# A nanobody at a mixed nonpolar and charged surface

A site that sets aromatic rings and methionines beside lysines and an arginine poses a double problem: a binder must cover nonpolar surface while compensating any charge it shields from water. The target here, a bacterial pyridoxamine 5'-phosphate oxidase N-terminal domain-containing protein, presented such a site. All structures and binding effects described below were computed, and none was measured.

Target sequence: MANQRAQVVMTDDEIKQFLQDGRTATLATNGPNGFPHQVAMWYGFVDGQLCFETKIKSQKAVNLLRDPKLSISVEAGESYDQLRGVAIDGTARIVYPDGPEYWPAAISVFERYQAPYTEEMKPAVEFMMTKRVVVVVEPHRIRSWDHRKLT

Starting nanobody: AVQLQASGGGFVQPGGSLRLSCAASGFTFRFTLMGWFRQAPGKEREFVSYISGNGGTTYYEDSVKGRFTISRDNSKNTVYLQMNSLRAEDTATYYCAADGADTPFPDEDDFDYWGQGTQVTVSS

This is the structural model for those sequences.
């Protein structure tokens, strides 16, 4: 009999679409004093990789500079037959303002939560990115579930 | 340059009301999350409320929920805090602050731009 966990696993295209449709991720980093640190984050994409922006001095950025291991999850659904999600174990790659991914990532986040980007909005994106870095998530393991696949 | 000018503080009796205003300039106001914080003498600055750039999402610290209302007028680049049913423990300097990134749960360190504050004193 087929593994029920395998029955609910998303394809790569389904994972991509699910993350595109999602709004809020939970980010976990290795916090001080042995406790995990969790925050809700909005996110974007650069070259198909999940990314977010954060202040370089934030607790999440400090944690990732010390230890780049992270976990990120996005989920949806309230009833059992509608539950779905993606969980990523990975590492942070920090992108500073002079890196080639910095502004494309910032624009992706801006567009997902504010408005379609136009050149007139460049000062708004620059303001959003004051004292900030981009984090690109390098995935090591991706898990997914979509209970709508259960007949 | 970013400027935040908070006003509307004063002396009020317990149970009274005040409306704080924060006029903003030097950035694209309508895309910017705005917040109110307060600091009582001898205490750490604490979060009071925030409002998303389009006004669609608001959040309140539990002790002010139901009594305070944050709002904004993007045509005037101004954020407001309507404070009702004021109590002695609401006595503080109130600061408006700006953060460029909207997030469902900003960290208290996310706000980089701060006004000078306006004093609210609630006493009988």
């Amino acid at each position: 009999m087929a593994n029920q966990r395998a029955q609910v696993v998303m394809t790569d295209d389904e994972i991509k679409q699910f993350l595109q449709d999602g709004r809020t991720a939970t980010l976990a980093t290795n916090g001080p004093n042995g406790f995990p640190h969790q925050v809700a984050m909005w996110y974007g994409f650069v070259d198909g990789q999940l990314c977010f922006e954060t202040k370089i001095k934030s607790q999440k950025a400090v944690n990732l500079l010390r230890d780049p291991k992270l976990s990120i999850s996005v989920e949806a659904g309230e009833s059992y037959d509608q539950l779905r999600g993606v969980a990523i174990d990975g590492t942070a790659r920090i992108v500073y303002p002079d890196g080639p991914e910095y502004w494309p990532a910032a624009i992706s986040v801006f567009e997902r939560y504010q408005a379609p980007y136009t050149e007139e909005m460049k000062p708004a994106v620059e303001f959003m990115m004051t004292k900030r870095v981009v984090v690109v998530v390098e995935p090591h393991r991706i898990r997914s579930w979509d209970h709508r696949k259960l007949t | 340059a970013v400027q935040l000018q908070a006003s509307g503080g004063g002396f009020v009796q317990p149970g009274g009301s005040l409306r704080l205003s924060c006029a903003a300039s030097g950035f694209t106001f309508r895309f910017t999350l705005m917040g109110w914080f307060r600091q009582a003498p001898g205490k750490e600055r604490e979060f009071v409320s925030y409002i998303s750039g389009n006004g669609g999402t608001t959040y309140y610290e539990d002790s002010v929920k139901g009594r305070f209302t944050i709002s904004r007028d993007n045509s005037k680049n101004t954020v407001y805090l309507q404070m009702n049913s004021l109590r002695a423990e609401d006595t503080a300097t109130y600061y408006c602050a700006a953060d460029g990134a909207d997030t469902p749960f900003p960290d208290e360190d996310d706000f980089d731009y701060w006004g000078q504050g306006t004093q609210v004193t609630v006493s009988s």

Numbering runs sequentially along each chain rather than by an antibody scheme, and residues belong to the binder unless assigned to the target. At the start, CDR1 lay against the target's helices, while CDR3 reached from target A40 and W42 to target K55 and R132.

## CDR3 and the basic patch

The first candidate combined A101->L, D102->L and D110->K in CDR3, and predicted affinity fell sharply. The original residues had only grazed the target, yet the new loop could not be placed reliably. A lysine near target K55 and R132 may have been repelled, although its effect was not separated from that of the leucines.

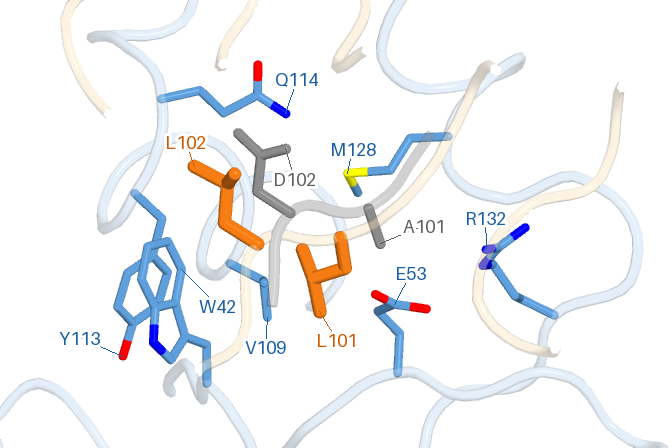
D102->L and A101->L near target W42, E53, M128 and R132, with old side chains gray, new ones orange and target residues blue. These views use one predicted model apiece and draw its polar contacts as dashes; the text counts only contacts that most of the models share.

D102->N alone was computed to be favorable. The aspartate had brushed target W42, whereas the neutral amide rested against target Q114, and A101, F105 and D112 gained packing contacts. Shedding a charge while staying polar may have helped the loop settle. This became the best design so far.

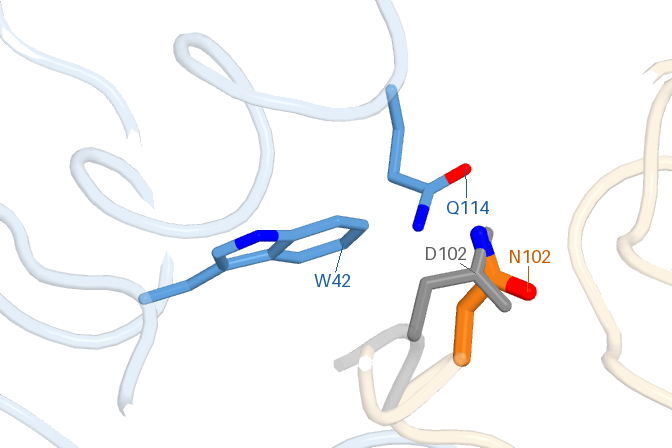
D102->N with target W42 and Q114.

A candidate adding G100->M, D109->Q and D112->S scored far below that design. D112 had formed salt bridges with target K55 and R132, D109 had made a backbone hydrogen bond to the same lysine, and G100 had skimmed target F127 and M128. No dependable binding mode remained. Lost charge pairing or crowding at the glycine could each have contributed.

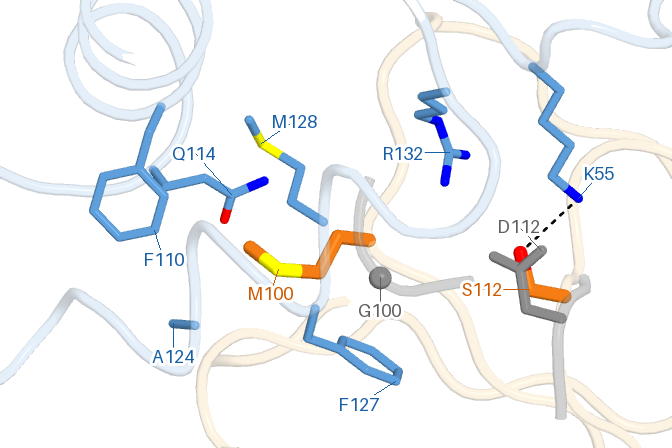
G100->M and D112->S near target K55, F127, M128 and R132.

## The helical face and the middle of CDR3

With T32->F in CDR1, predicted affinity fell. The threonine had lain against target F127, and the ring reached target M128 as well. However, the binder shifted, and F31, N102 and D112 each lost a contact, suggesting that there was too little room for a ring.

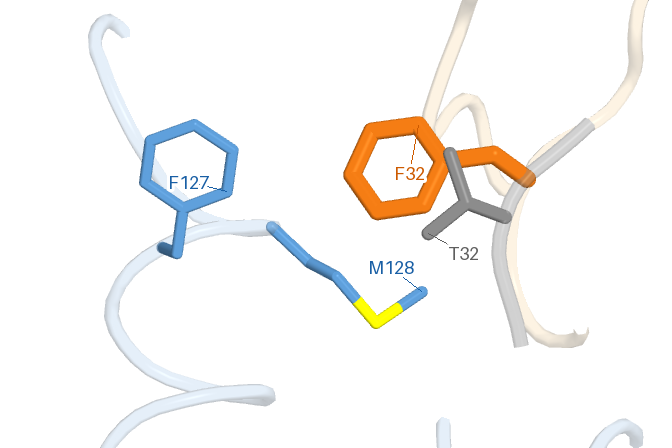
T32->F beside target F127 and M128.

The CDR3 substitution T103->A was computed to be unfavorable. A glancing contact with target R132 gave way to one with target W42. P104 gained packing, but F31 lost target Q114 and F105 lost target A40, so the threonine probably mattered through loop shape.

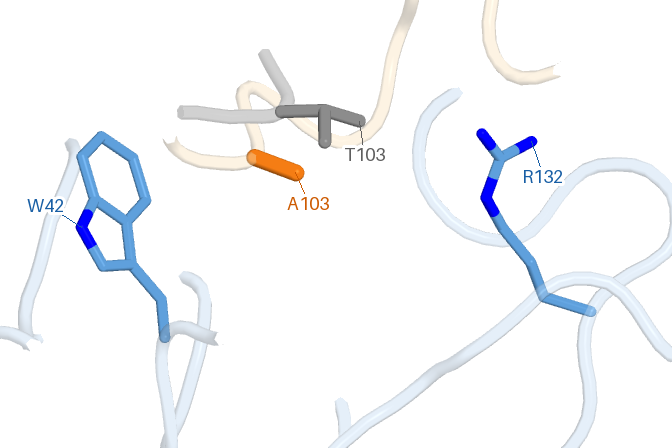
T103->A with target W42 and R132.

The candidate carrying F31->Y, D110->Q and Y113->N was expected to be a weaker binder. In CDR1, the more polar Y31 kept target F110, M121 and A124 but left target Q114 and A115. In CDR3, the backbone hydrogen bond of residue 110 moved from target R132 to target K55, and the smaller N113 kept target F127 but lost target T130. Thinner aromatic packing was a plausible cause, though no substitution could be singled out.

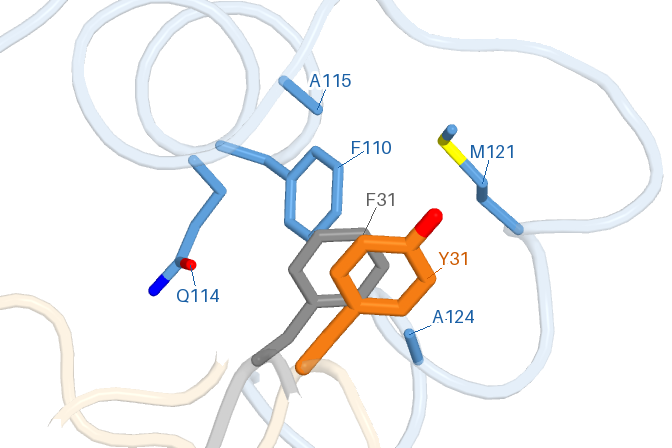
F31->Y among target F110, Q114, A115, M121 and A124.

P104->N, midway along CDR3, scored below the best design so far. The asparagine preserved the proline's contact with target W42 and added hydrogen bonds to target T24 and W42. Those bonds may not have repaid the cost of desolvating an amide and loosening the backbone.

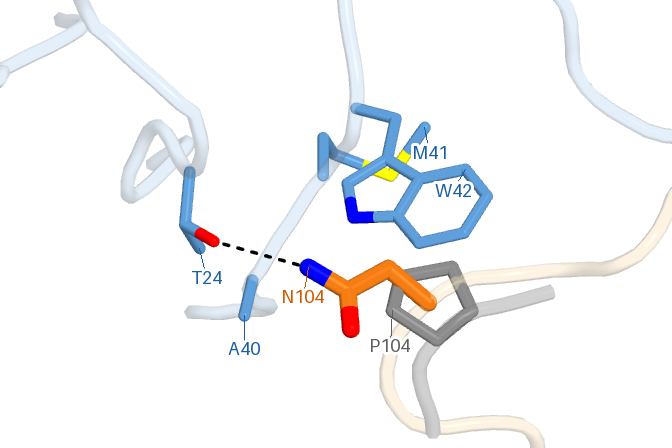
P104->N with target T24, A40, M41 and W42.

Next door, T103->P lowered predicted affinity. Like alanine, proline traded a faint contact with target R132 for one with target W42. P104 again gained packing, but N102 parted from target Q114 and Y113 from target T130, which also pointed to an indirect effect on the loop.

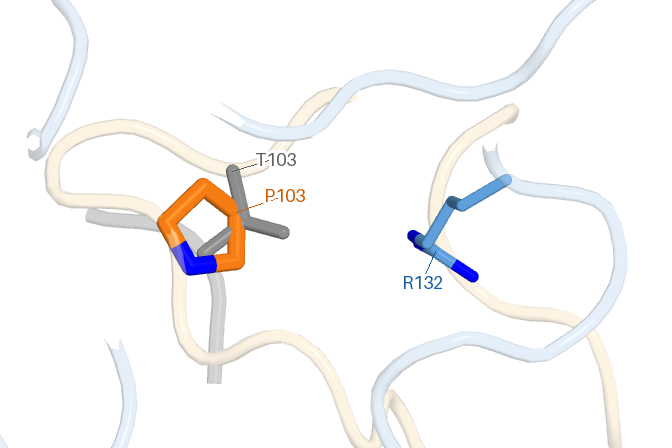
T103->P near target R132.

G53->N in CDR2, together with A101->Y and T103->A in CDR3, raised predicted affinity. N53 formed a hydrogen bond to target Q114, where glycine had had no lasting partner. Residue 101 left target M128 and R132 to lay its new ring against target W42, which A103 only brushed. N102 turned from target Q114 toward target E53 and M128, bonding to the methionine's backbone. Since T103->A had been unfavorable alone, the gain probably came from one or both of its companions. All three were carried forward.

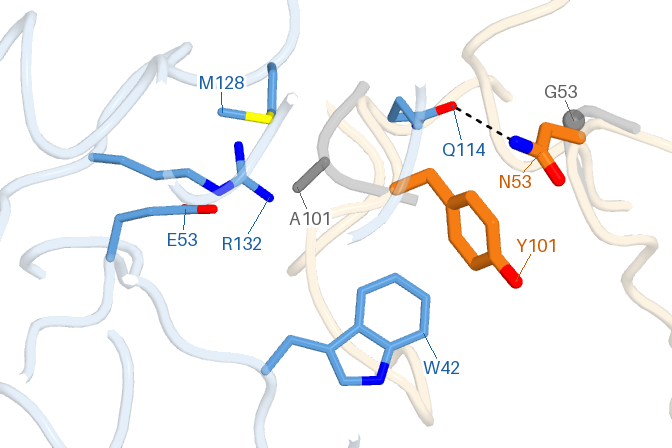
A101->Y and G53->N with target W42, E53, Q114, M128 and R132.

## Around target F127 and T130

D112->Q, late in CDR3, was computed to be unfavorable against this new design. The aspartate had paired with target K55, K131 and R132 and touched target T130. Glutamine bonded instead to the backbone of target F127 and M128, while N102 lost its own bond to that methionine. Neutral hydrogen bonds apparently could not replace a carboxylate among three positive charges.

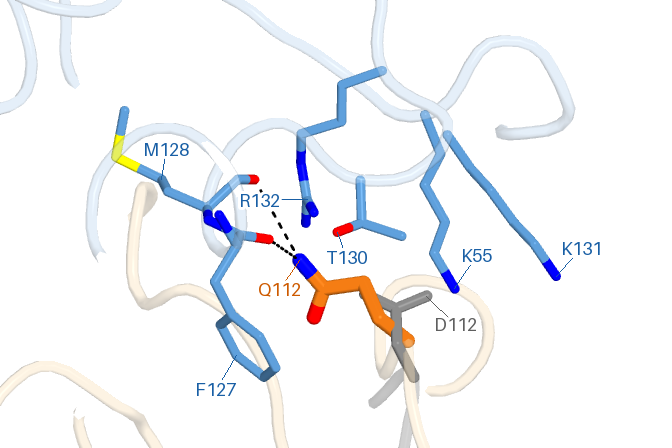
D112->Q with target K55, F127, M128, T130, K131 and R132.

The adjacent substitution Y113->F left predicted affinity essentially unchanged and was not kept. The hydrogen bond to target T130 disappeared, but the ring lay against target F127 and T130, suggesting that the hydroxyl contributed little.

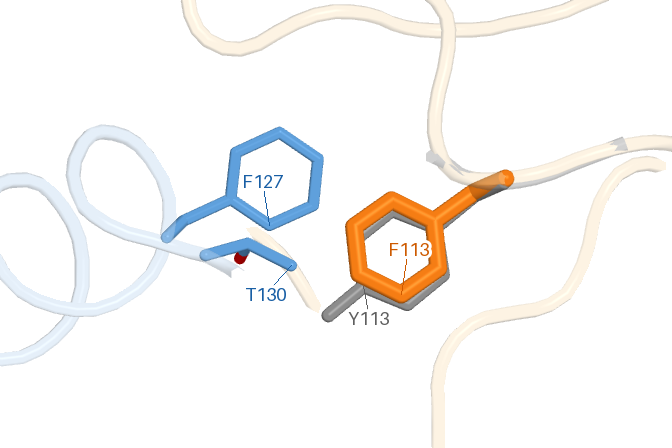
Y113->F beside target F127 and T130.

With T32->A in CDR1, the candidate was expected to be a stronger binder and became the best design so far. Alanine still touched target F127. D99 gained a salt bridge to target K55, and both N102 and the G100 backbone gained hydrogen bonds to target R132, although D109 lost its backbone bond to target K55. Given the opposite result with phenylalanine, a small side chain here plausibly let CDR3 seat more closely.

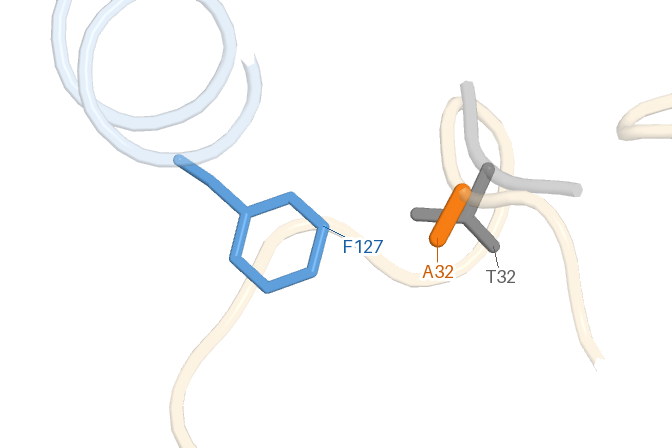
T32->A beside target F127.

## The target's V39 to W42 segment

F105->E in CDR3 scored about level with the best design so far and was not adopted. Both side chains rested on target A40, so that contact did not appear to need a ring.

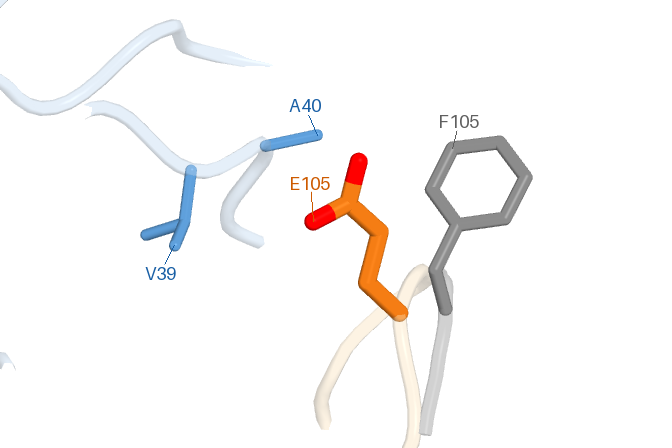
F105->E with target V39 and A40.

With P104->Y, predicted affinity fell steeply. Proline had fitted against target A40, M41 and W42, and tyrosine exchanged the methionine for target T24. Y101 lost a backbone hydrogen bond to target Q114, and N102 lost its packing with target E53 and its bond to target M128. Greater bulk, or the loss of proline's rigidity, probably disturbed these neighbors.

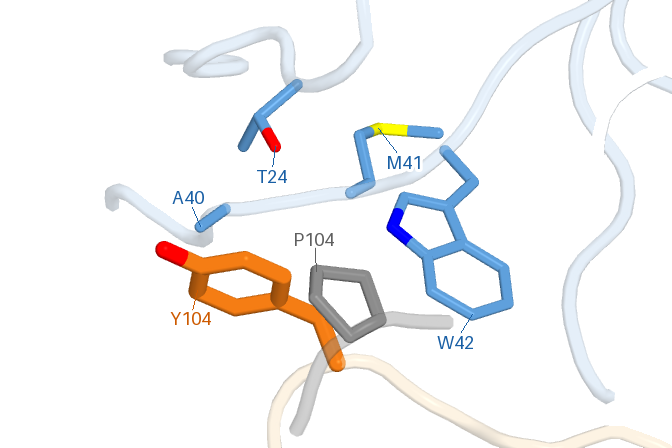
P104->Y with target T24, A40, M41 and W42.

A103->W was computed to be strongly unfavorable. Alanine had lightly touched target W42, but tryptophan found no stable partner, and G100, Y101 and N102 each lost a hydrogen bond. The large ring seemed to distort the loop without adding any packing.

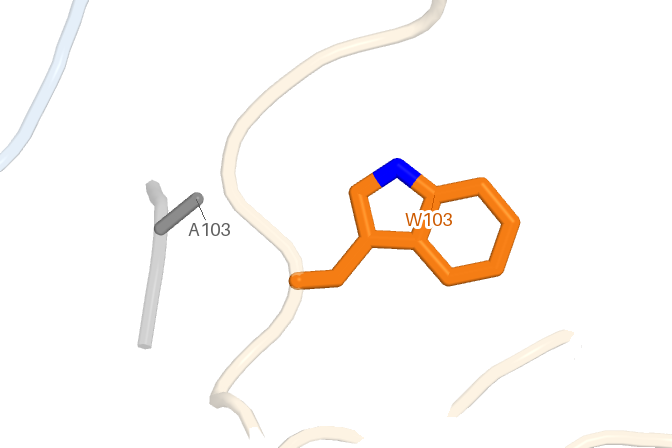
A103->W, with the old binder superposed on the new pose and no target residue near enough to draw.

The candidate combining N54->D, A103->T and F105->E scored above the best design so far, and all three substitutions were kept. Residue 54 in CDR2 made no persistent contact before or after. The restored threonine grazed target A40 as well as target W42. E105 lay against target V39 and A40 and bonded to the alanine's backbone, where phenylalanine had only packed. The earlier preference for T103 and the neutral result for F105->E hinted at a role for the threonine, but the contributions were not isolated.

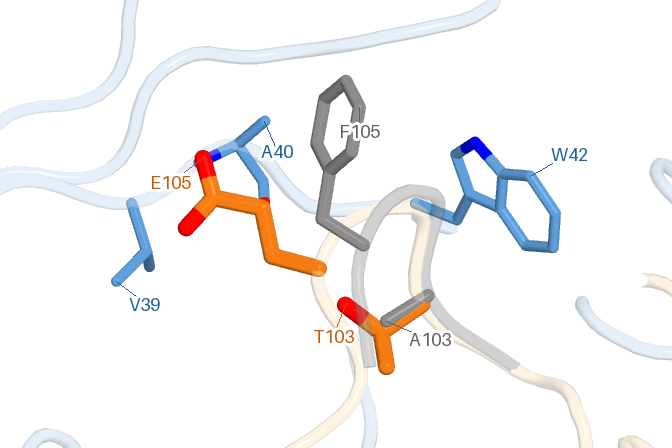
F105->E and A103->T with target V39, A40 and W42.

## The whole interface

That candidate was the best overall and was expected to be a far stronger binder than the start. It carried T32->A, G53->N, N54->D, A101->Y, D102->N and F105->E.

Final sequence: AVQLQASGGGFVQPGGSLRLSCAASGFTFRFALMGWFRQAPGKEREFVSYISNDGGTTYYEDSVKGRFTISRDNSKNTVYLQMNSLRAEDTATYYCAADGYNTPEPDEDDFDYWGQGTQVTVSS

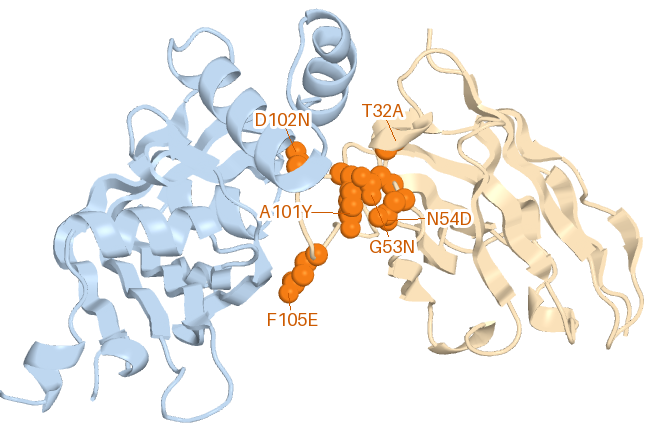
The final complex, with the target pale blue, the binder pale orange and side chains that differ from the start as orange spheres.

On the helical face, the predictions favored aromatic packing with a small residue alongside: F31 against target F110, M121 and A124, and F27, A32 and either tyrosine or phenylalanine at 113 around target F127. At target K55 and R132 they favored carboxylates, most clearly D112, accompanied by D99 and D110. In the middle of CDR3 they favored a neutral amide at 102, threonine at 103 and proline at 104, the last against target A40, M41 and W42. N53 and Y101 were supported only in combination, and position 105 accepted phenylalanine or glutamate.

The predictions argued against large rings at 32, 103 and 104, and against removing negative charge opposite the basic patch. New hydrogen bonds did not compensate when they came at the cost of the salt bridges at 112 or the proline at 104.